# Side-chain substitutions in a nanobody against a bacterial DUF4242 domain-containing protein

Target, the DUF4242 domain-containing protein: MPRYLIERDLPGAANLTTEDLAKIARTSNDAVASLGVPYTWVTSYVAGDKIYCVHEAQDAETIREHARRGGFPCTLVAEVTNEFGPQTADLMPAR

Starting nanobody, numbered sequentially along the chain: EVQLVESGGGLVQPGRSLTLSCAASGFIVSKNTVGWYRQAPGKQRELVAAIFSKIANYADSVKGRFTISRDNAKNSIYLQMNSLRPEDTALYYCAKANESVLFWPAAEDVAYWGQGTQVTVSS

Modelled complex:
Amino acid sequence: MPRYLIERDLPGAANLTTEDLAKIARTSNDAVASLGVPYTWVTSYVAGDKIYCVHEAQDAETIREHARRGGFPCTLVAEVTNEFGPQTADLMPAR
Amino acid sequence: EVQLVESGGGLVQPGRSLTLSCAASGFIVSKNTVGWYRQAPGKQRELVAAIFSKIANYADSVKGRFTISRDNAKNSIYLQMNSLRPEDTALYYCAKANESVLFWPAAEDVAYWGQGTQVTVSS
Repeated sequence: MPRYLIERDLPGAANLTTEDLAKIARTSNDAVASLGVPYTWVTSYVAGDKIYCVHEAQDAETIREHARRGGFPCTLVAEVTNEFGPQTADLMPAR
Repeated sequence: EVQLVESGGGLVQPGRSLTLSCAASGFIVSKNTVGWYRQAPGKQRELVAAIFSKIANYADSVKGRFTISRDNAKNSIYLQMNSLRPEDTALYYCAKANESVLFWPAAEDVAYWGQGTQVTVSS
């Protein structure tokens, strides 16, 4: 399934408590279950006034429907077309 | 029994301010998503502002002019409306969202409605 990076503008997100995050997570899990299609919530990061999420779904519309069902803003939905890191340099032949 | 009672509506001139109040009973405001909605004549009911925990969200048309707040001791929510415009004329509703929706509950995501308070902005 395609992987998506989602940016969510939530002013005040840095101040969310563990109790708040647990409710957000339960809401997200319930929204995933309600979709009736393959969907994976991989992880989320709270960073400043934003939450960045990594989900896997068949298309961006499914990502946006999950957001609508849970009441999560979607500022950006971008398909992840490639991933790279420090080890990627080692993929080039030494010659 | 869940009840939401709005007050504070009225007739005001453009550029003026109003504060709407909503007294809630039957649930704890601070543990729920609550918000203000409005319905102009011939239009659908639209979300104006919602608050969950420390996060308040606003419709683009009211950002910078309206502020949602709550008083946990009084179990009440408020809408401060500044720089009012004729297009803000509507019936304003206080609402408690379904627990399945956190930050931006559309009208179909509302569990309980108040009866509404009329705001009319006219010269």

All structures and binding effects described here were computed, and none was measured by experiment.

## 1. Phe52→Trp

Phe52→Trp, in the binder's CDR2 loop, was predicted to boost binding greatly. Phenylalanine had rested against target Lys23 alone, whereas tryptophan spanned Asp20, Lys23 and Ile24, neighbors on one face of a helix. Nearby, binder Lys54 gained a salt bridge to target Asp20 and a contact with Asn15, and binder Ile55 reached target Gly12, although binder Lys31 lost its backbone hydrogen bond to target Lys23. The broader indole ring probably covered the helix more fully and helped seat the loop. This variant became the baseline.

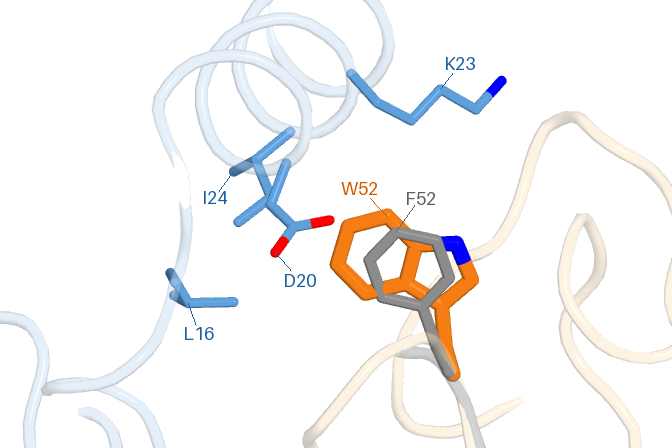
Phe52→Trp, with the old side chain in gray, the new one in orange, and target Leu16, Asp20, Lys23 and Ile24 in blue. Throughout, dashed lines are the polar contacts of just the one model drawn; the description keeps to bonds found in a majority of the models.

## 2. Trp104→Tyr

In the binder's CDR3 loop, Trp104→Tyr left predicted binding about the same. Both residues formed a main-chain hydrogen bond with target Gly71, and tyrosine also lay against target Pro73. Aromatic rings often pair well with proline, but the added contact brought no clear advantage here, and the baseline kept Trp104.

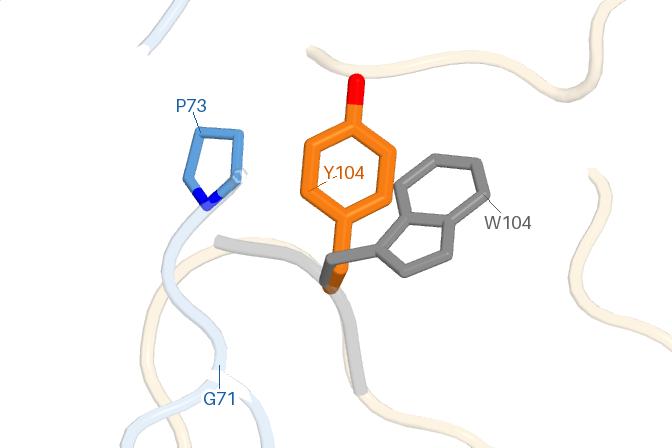
Trp104→Tyr beside target Gly71 and Pro73.

## 3. Ile55→Gly

The CDR2 substitution Ile55→Gly was expected to hurt binding severely. Isoleucine had fitted against target Leu10, Gly12 and Leu16, a largely nonpolar patch of loop residues. The variant could not be placed reliably on the target, so its contacts were uncertain. Removing the side chain plausibly uncovered the patch and loosened the binder's loop. Ile55 stayed.

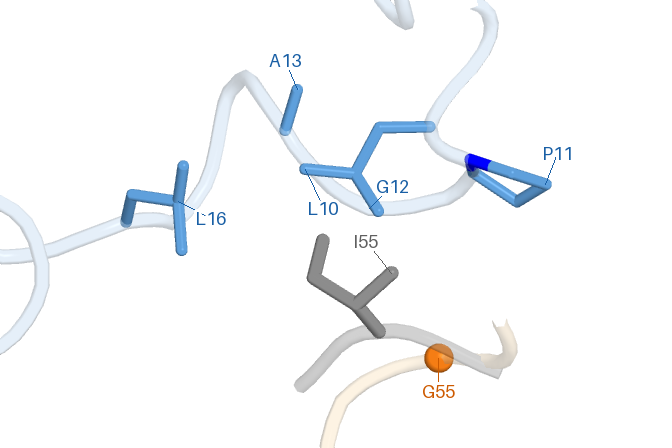
Ile55→Gly with target Leu10, Pro11, Gly12, Ala13 and Leu16.

## 4. Phe103→Ser

Phe103→Ser, in CDR3, was predicted to diminish binding sharply. The phenyl ring had sat among target Leu10, Ile24, Phe72 and Pro73, while the residue's backbone was hydrogen-bonded to that of target Gly71. No dependable binding arrangement emerged for the variant. A small, polar serine was presumably unable to fill this hydrophobic site between helix and loops, and it was not adopted.

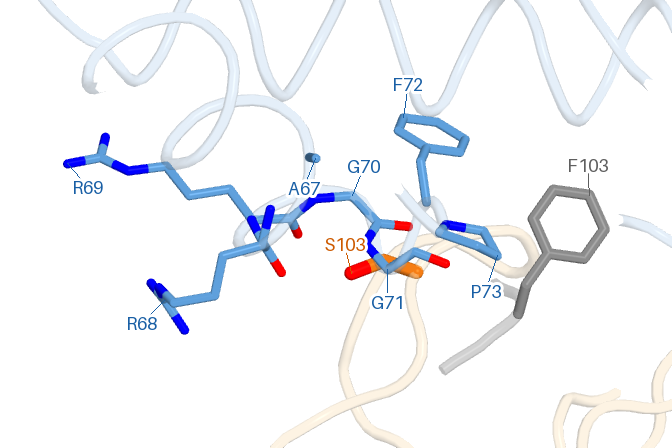
Phe103→Ser, with the variant overlaid on the earlier design's pose, alongside target residues Ala67 through Pro73.

## 5. Ser100→Lys

Ser100→Lys, also in CDR3, was expected neither to help nor to hurt appreciably. Serine and lysine alike only grazed target Thr27, Arg69 and Gly70, and binder Leu102 lost its contact with target Thr27. Tolerance of a longer, charged side chain suggested that position 100 lay at the rim of the interface, with room to spare. The baseline was unchanged.

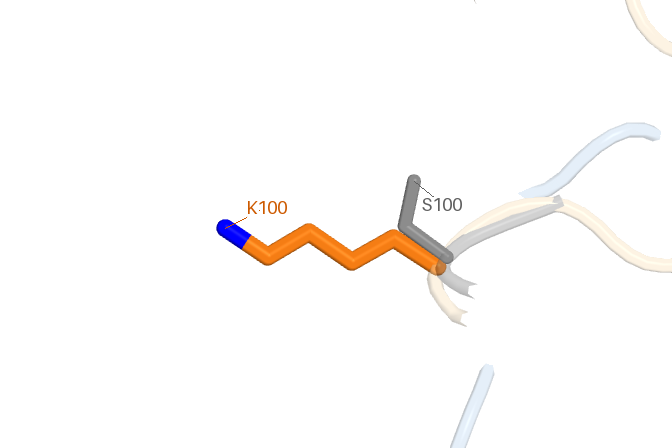
Ser100→Lys, with no target residue near enough to be drawn.

## 6. Ser53→Tyr

Binding was predicted to diminish greatly with Ser53→Tyr in CDR2. Serine's hydrogen bond to target Asp20 gave way to simple packing against that residue. Binder Lys54 also lost both its salt bridge to target Asp20 and its contact with Asn15, and binder Ile55 parted from target Gly12. A short hydroxyl side chain suits a nearby carboxylate, whereas the bulky ring probably held its hydroxyl out of position and displaced its neighbors. Ser53 was retained.

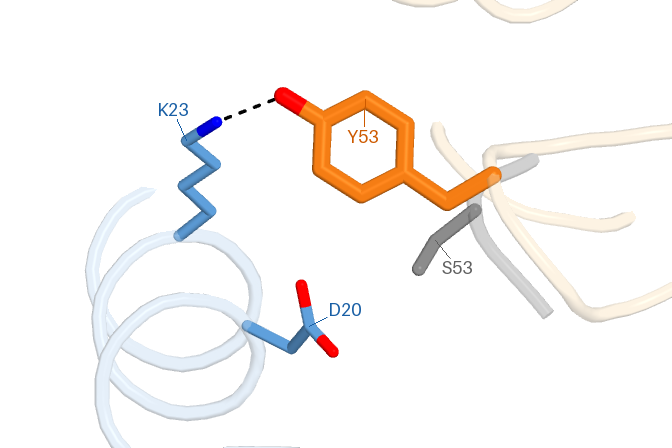
Ser53→Tyr next to target Asp20 and Lys23.

## 7. Asn57→Thr

Asn57→Thr, in CDR2, was expected to help binding. Asparagine had made only glancing contact with target Asp9, Leu10, Pro11 and Pro73, and threonine brushed Leu10 alone. Binder Leu102 meanwhile lost its contact with target Thr27. These changes did not explain the gain, though the β-branched threonine may have steadied the local backbone. Thr57 joined Trp52 in the baseline.

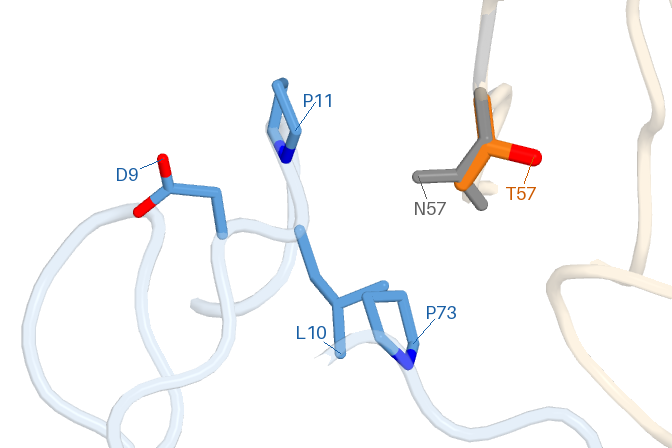
Asn57→Thr with target Asp9, Leu10, Pro11 and Pro73.

## 8. Ala97→Ile

At the base of CDR3, Ala97→Ile was predicted to diminish binding. Neither residue touched the target consistently, and binder Leu102 even regained target Thr27, so the contacts offered no explanation. One possibility was that the larger side chain crowded the nanobody's own structure where it supports the loop. The baseline kept alanine.

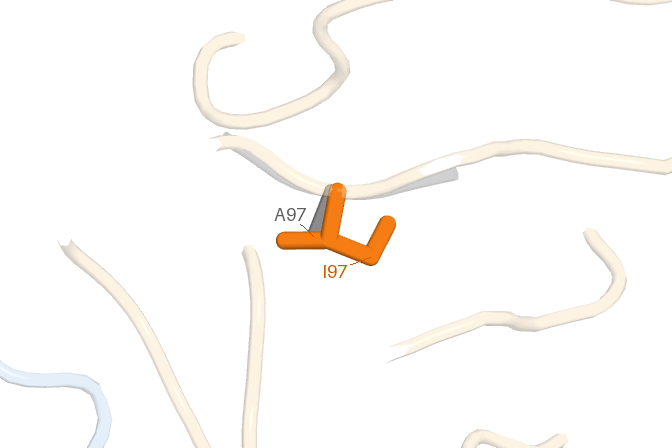
Ala97→Ile, with no target residue within drawing range.

## 9. Leu102→Tyr

The CDR3 substitution Leu102→Tyr was expected to hurt binding badly. Leucine had nestled against target Lys23 and Ile24 and made a main-chain hydrogen bond with Gly70. Tyrosine lost these interactions and merely skimmed target Lys23 and Thr27. Its long, rigid ring apparently did not fit where leucine met the helix, and may have pulled the backbone away from its partner. Leu102 remained.

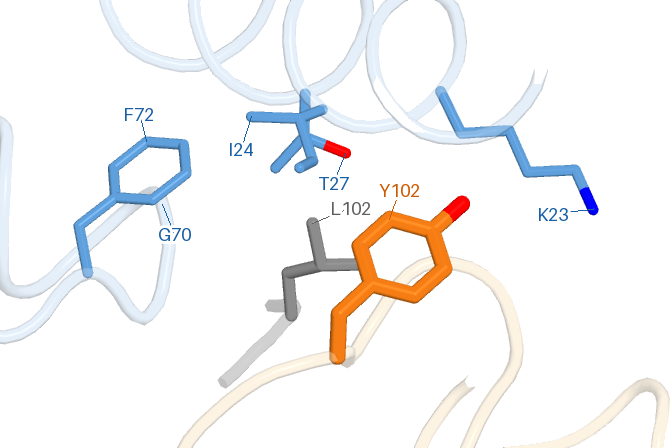
Leu102→Tyr among target Lys23, Ile24, Thr27, Gly70 and Phe72.

## 10. Glu99→Trp

Glu99→Trp, in CDR3, was predicted to diminish binding steeply. Glutamate had been in only marginal contact with target Lys23, while tryptophan formed a hydrogen bond to it through the backbone. That added bond could not account for the loss. Removing a negative charge near the lysine, or forcing a bulky ring into the loop, might have been responsible. The substitution was dropped.

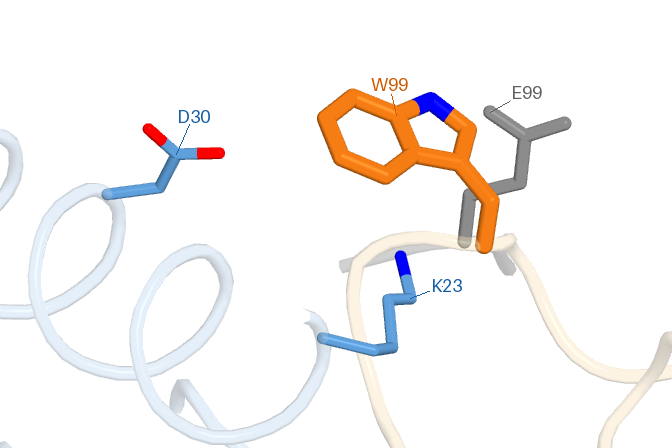
Glu99→Trp near target Lys23 and Asp30.

## 11. Trp104→Ser

Trp104→Ser was expected to hurt binding. The hydrogen bond between this CDR3 position and target Gly71 survived, as a bond between two backbones can when a side chain changes. With no contact clearly lost, the cause was uncertain, but an aromatic side chain may have sheltered that bond or supported the loop better than serine. The baseline did not change.

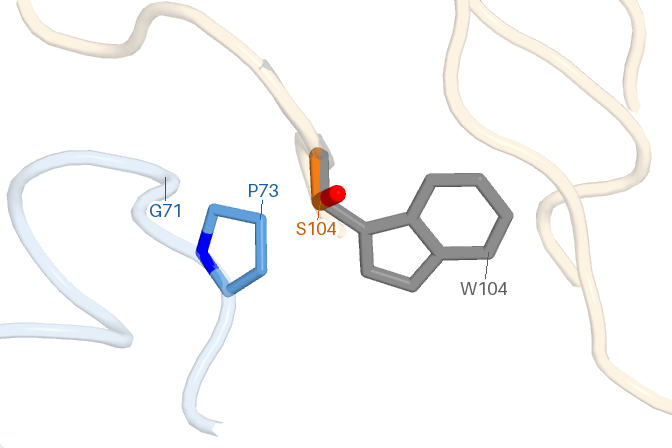
Trp104→Ser with target Gly71 and Pro73.

## 12. Phe103→Leu

With Phe103→Leu in CDR3, binding was predicted to diminish greatly. Leucine preserved the backbone bond to target Gly71 and the contacts with Leu10 and Pro73, but no longer reached Ile24 or Phe72. A new contact between binder Trp104 and target Pro73 did not compensate. Hydrophobic character alone seemed insufficient when the side chain was too short to span the site, and Phe103 was kept.

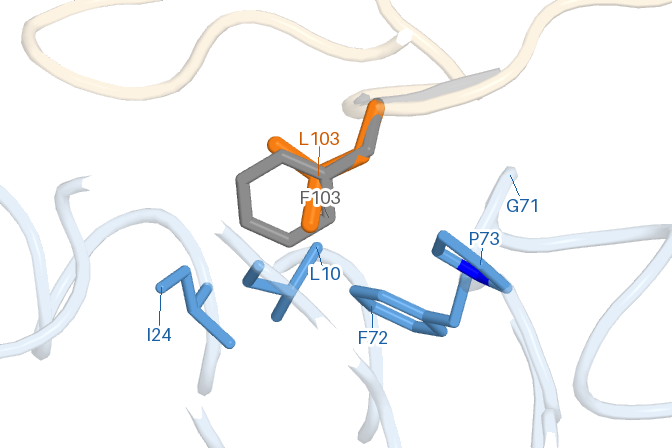
Phe103→Leu amid target Leu10, Ile24, Gly71, Phe72 and Pro73.

## 13. Phe103→Met

Phe103→Met made little difference to predicted binding. Methionine reproduced phenylalanine's contacts with target Leu10, Ile24, Phe72 and Pro73, along with the backbone bond to Gly71, and binder Ile55 additionally met target Ala13. Taken with serine and leucine, this implied that the site required nonpolar reach more than aromaticity, which a long, flexible thioether could supply. Lacking a clear advantage, methionine was not carried forward.

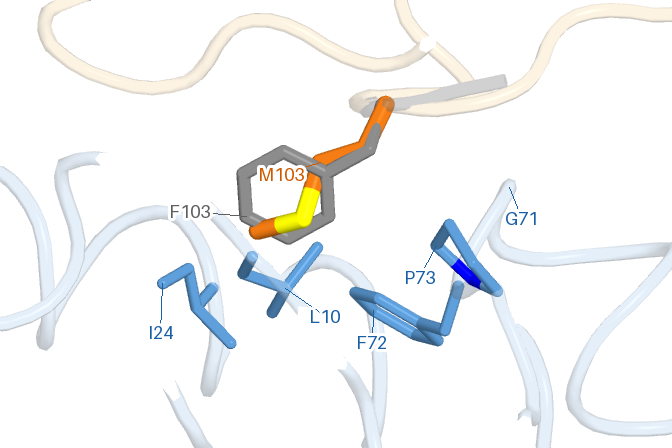
Phe103→Met with target Leu10, Ile24, Gly71, Phe72 and Pro73.

## 14. Ile55→Pro

In CDR2, Ile55→Pro was expected to hurt binding severely. Proline still touched target Leu10, Gly12 and Leu16, and binder Val101 gained a contact with target Gly71, so the pattern of contacts did not reveal the cause. Proline restricts the backbone, lacks an amide hydrogen and projects less far than isoleucine. Together with the glycine result, this suggested a need for both nonpolar bulk and ordinary backbone geometry. Isoleucine again stayed.

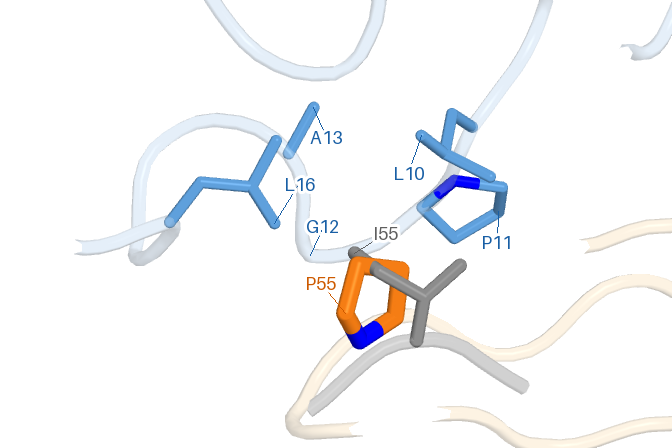
Ile55→Pro beside target Leu10, Pro11, Gly12, Ala13 and Leu16.

## 15. Trp52→Phe

Trp52→Phe, which restored the starting CDR2 residue, was predicted to diminish binding. The smaller ring kept target Lys23 but lost Asp20 and Ile24, and the salt bridge from binder Lys54 to target Asp20 disappeared. Although less pronounced than the gain in the first trial, the loss supported the same reading, that the indole both covered the helix and favored the neighboring charge pair. Trp52 was retained.

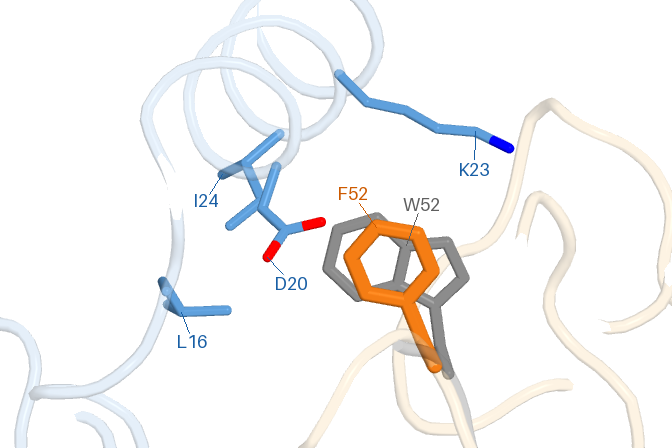
Trp52→Phe with target Leu16, Asp20, Lys23 and Ile24.

## 16. Trp104→Tyr

Trp104→Tyr, now made on the baseline carrying Thr57, was predicted to boost binding. As before, tyrosine kept the backbone bond to target Gly71 and added a contact with Pro73. This time binder Glu99 also gained a backbone hydrogen bond to target Lys23, binder Leu102 recovered target Thr27, and binder Ile55 held the contact with target Leu10 that it had lost in the second trial. The two baselines differed only at position 57, so tyrosine's benefit may have depended on that residue, though variation between predictions could also have contributed. The substitution was kept.

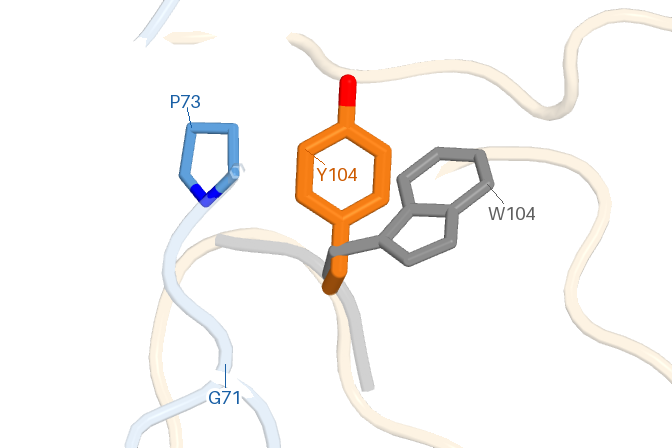
Trp104→Tyr next to target Gly71 and Pro73.

## The resulting design and the target's preferences

The best design carried Phe52→Trp/Asn57→Thr/Trp104→Tyr. Together these substitutions were predicted to boost binding greatly over the starting nanobody, and the interface was modeled with confidence.

Final sequence: EVQLVESGGGLVQPGRSLTLSCAASGFIVSKNTVGWYRQAPGKQRELVAAIWSKIATYADSVKGRFTISRDNAKNSIYLQMNSLRPEDTALYYCAKANESVLFYPAAEDVAYWGQGTQVTVSS

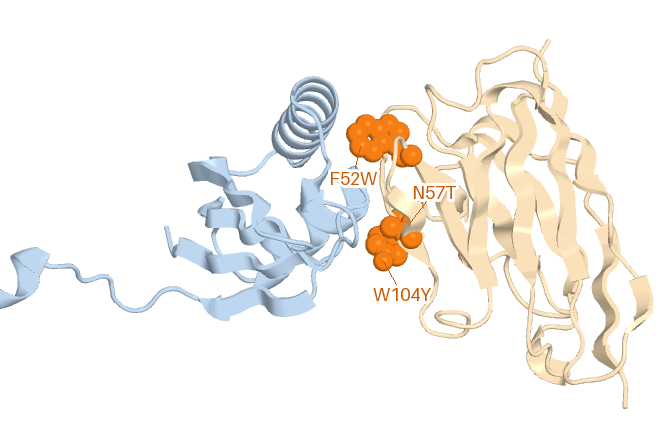
The whole final complex, with the target in pale blue, the binder in pale orange and the side chains that differ from the start as orange spheres.

In CDR2, the predictions favored a broad tryptophan ring at position 52 against the target helix, and isoleucine at 55 against target Leu10 and Leu16. Between them, a small hydrogen-bonding serine at 53 and a positively charged lysine at 54 engaged target Asp20. Threonine was preferred to asparagine at the peripheral position 57.

In CDR3, they favored leucine at 102, a nonpolar residue at 103 long enough to reach target Ile24 and Phe72 (phenylalanine or methionine), and an aromatic residue at 104, with tyrosine best alongside Thr57. The backbone of these three binder residues paired with target Gly70 and Gly71, while binder position 100 tolerated lysine.

The predictions argued against tyrosine at binder positions 53 and 102, added bulk at 97 and 99, glycine or proline at 55, and short side chains at 103 and 104. Overall, they favored nonpolar side chains sized to each site, with the hydrogen bonds and salt bridge around them left intact.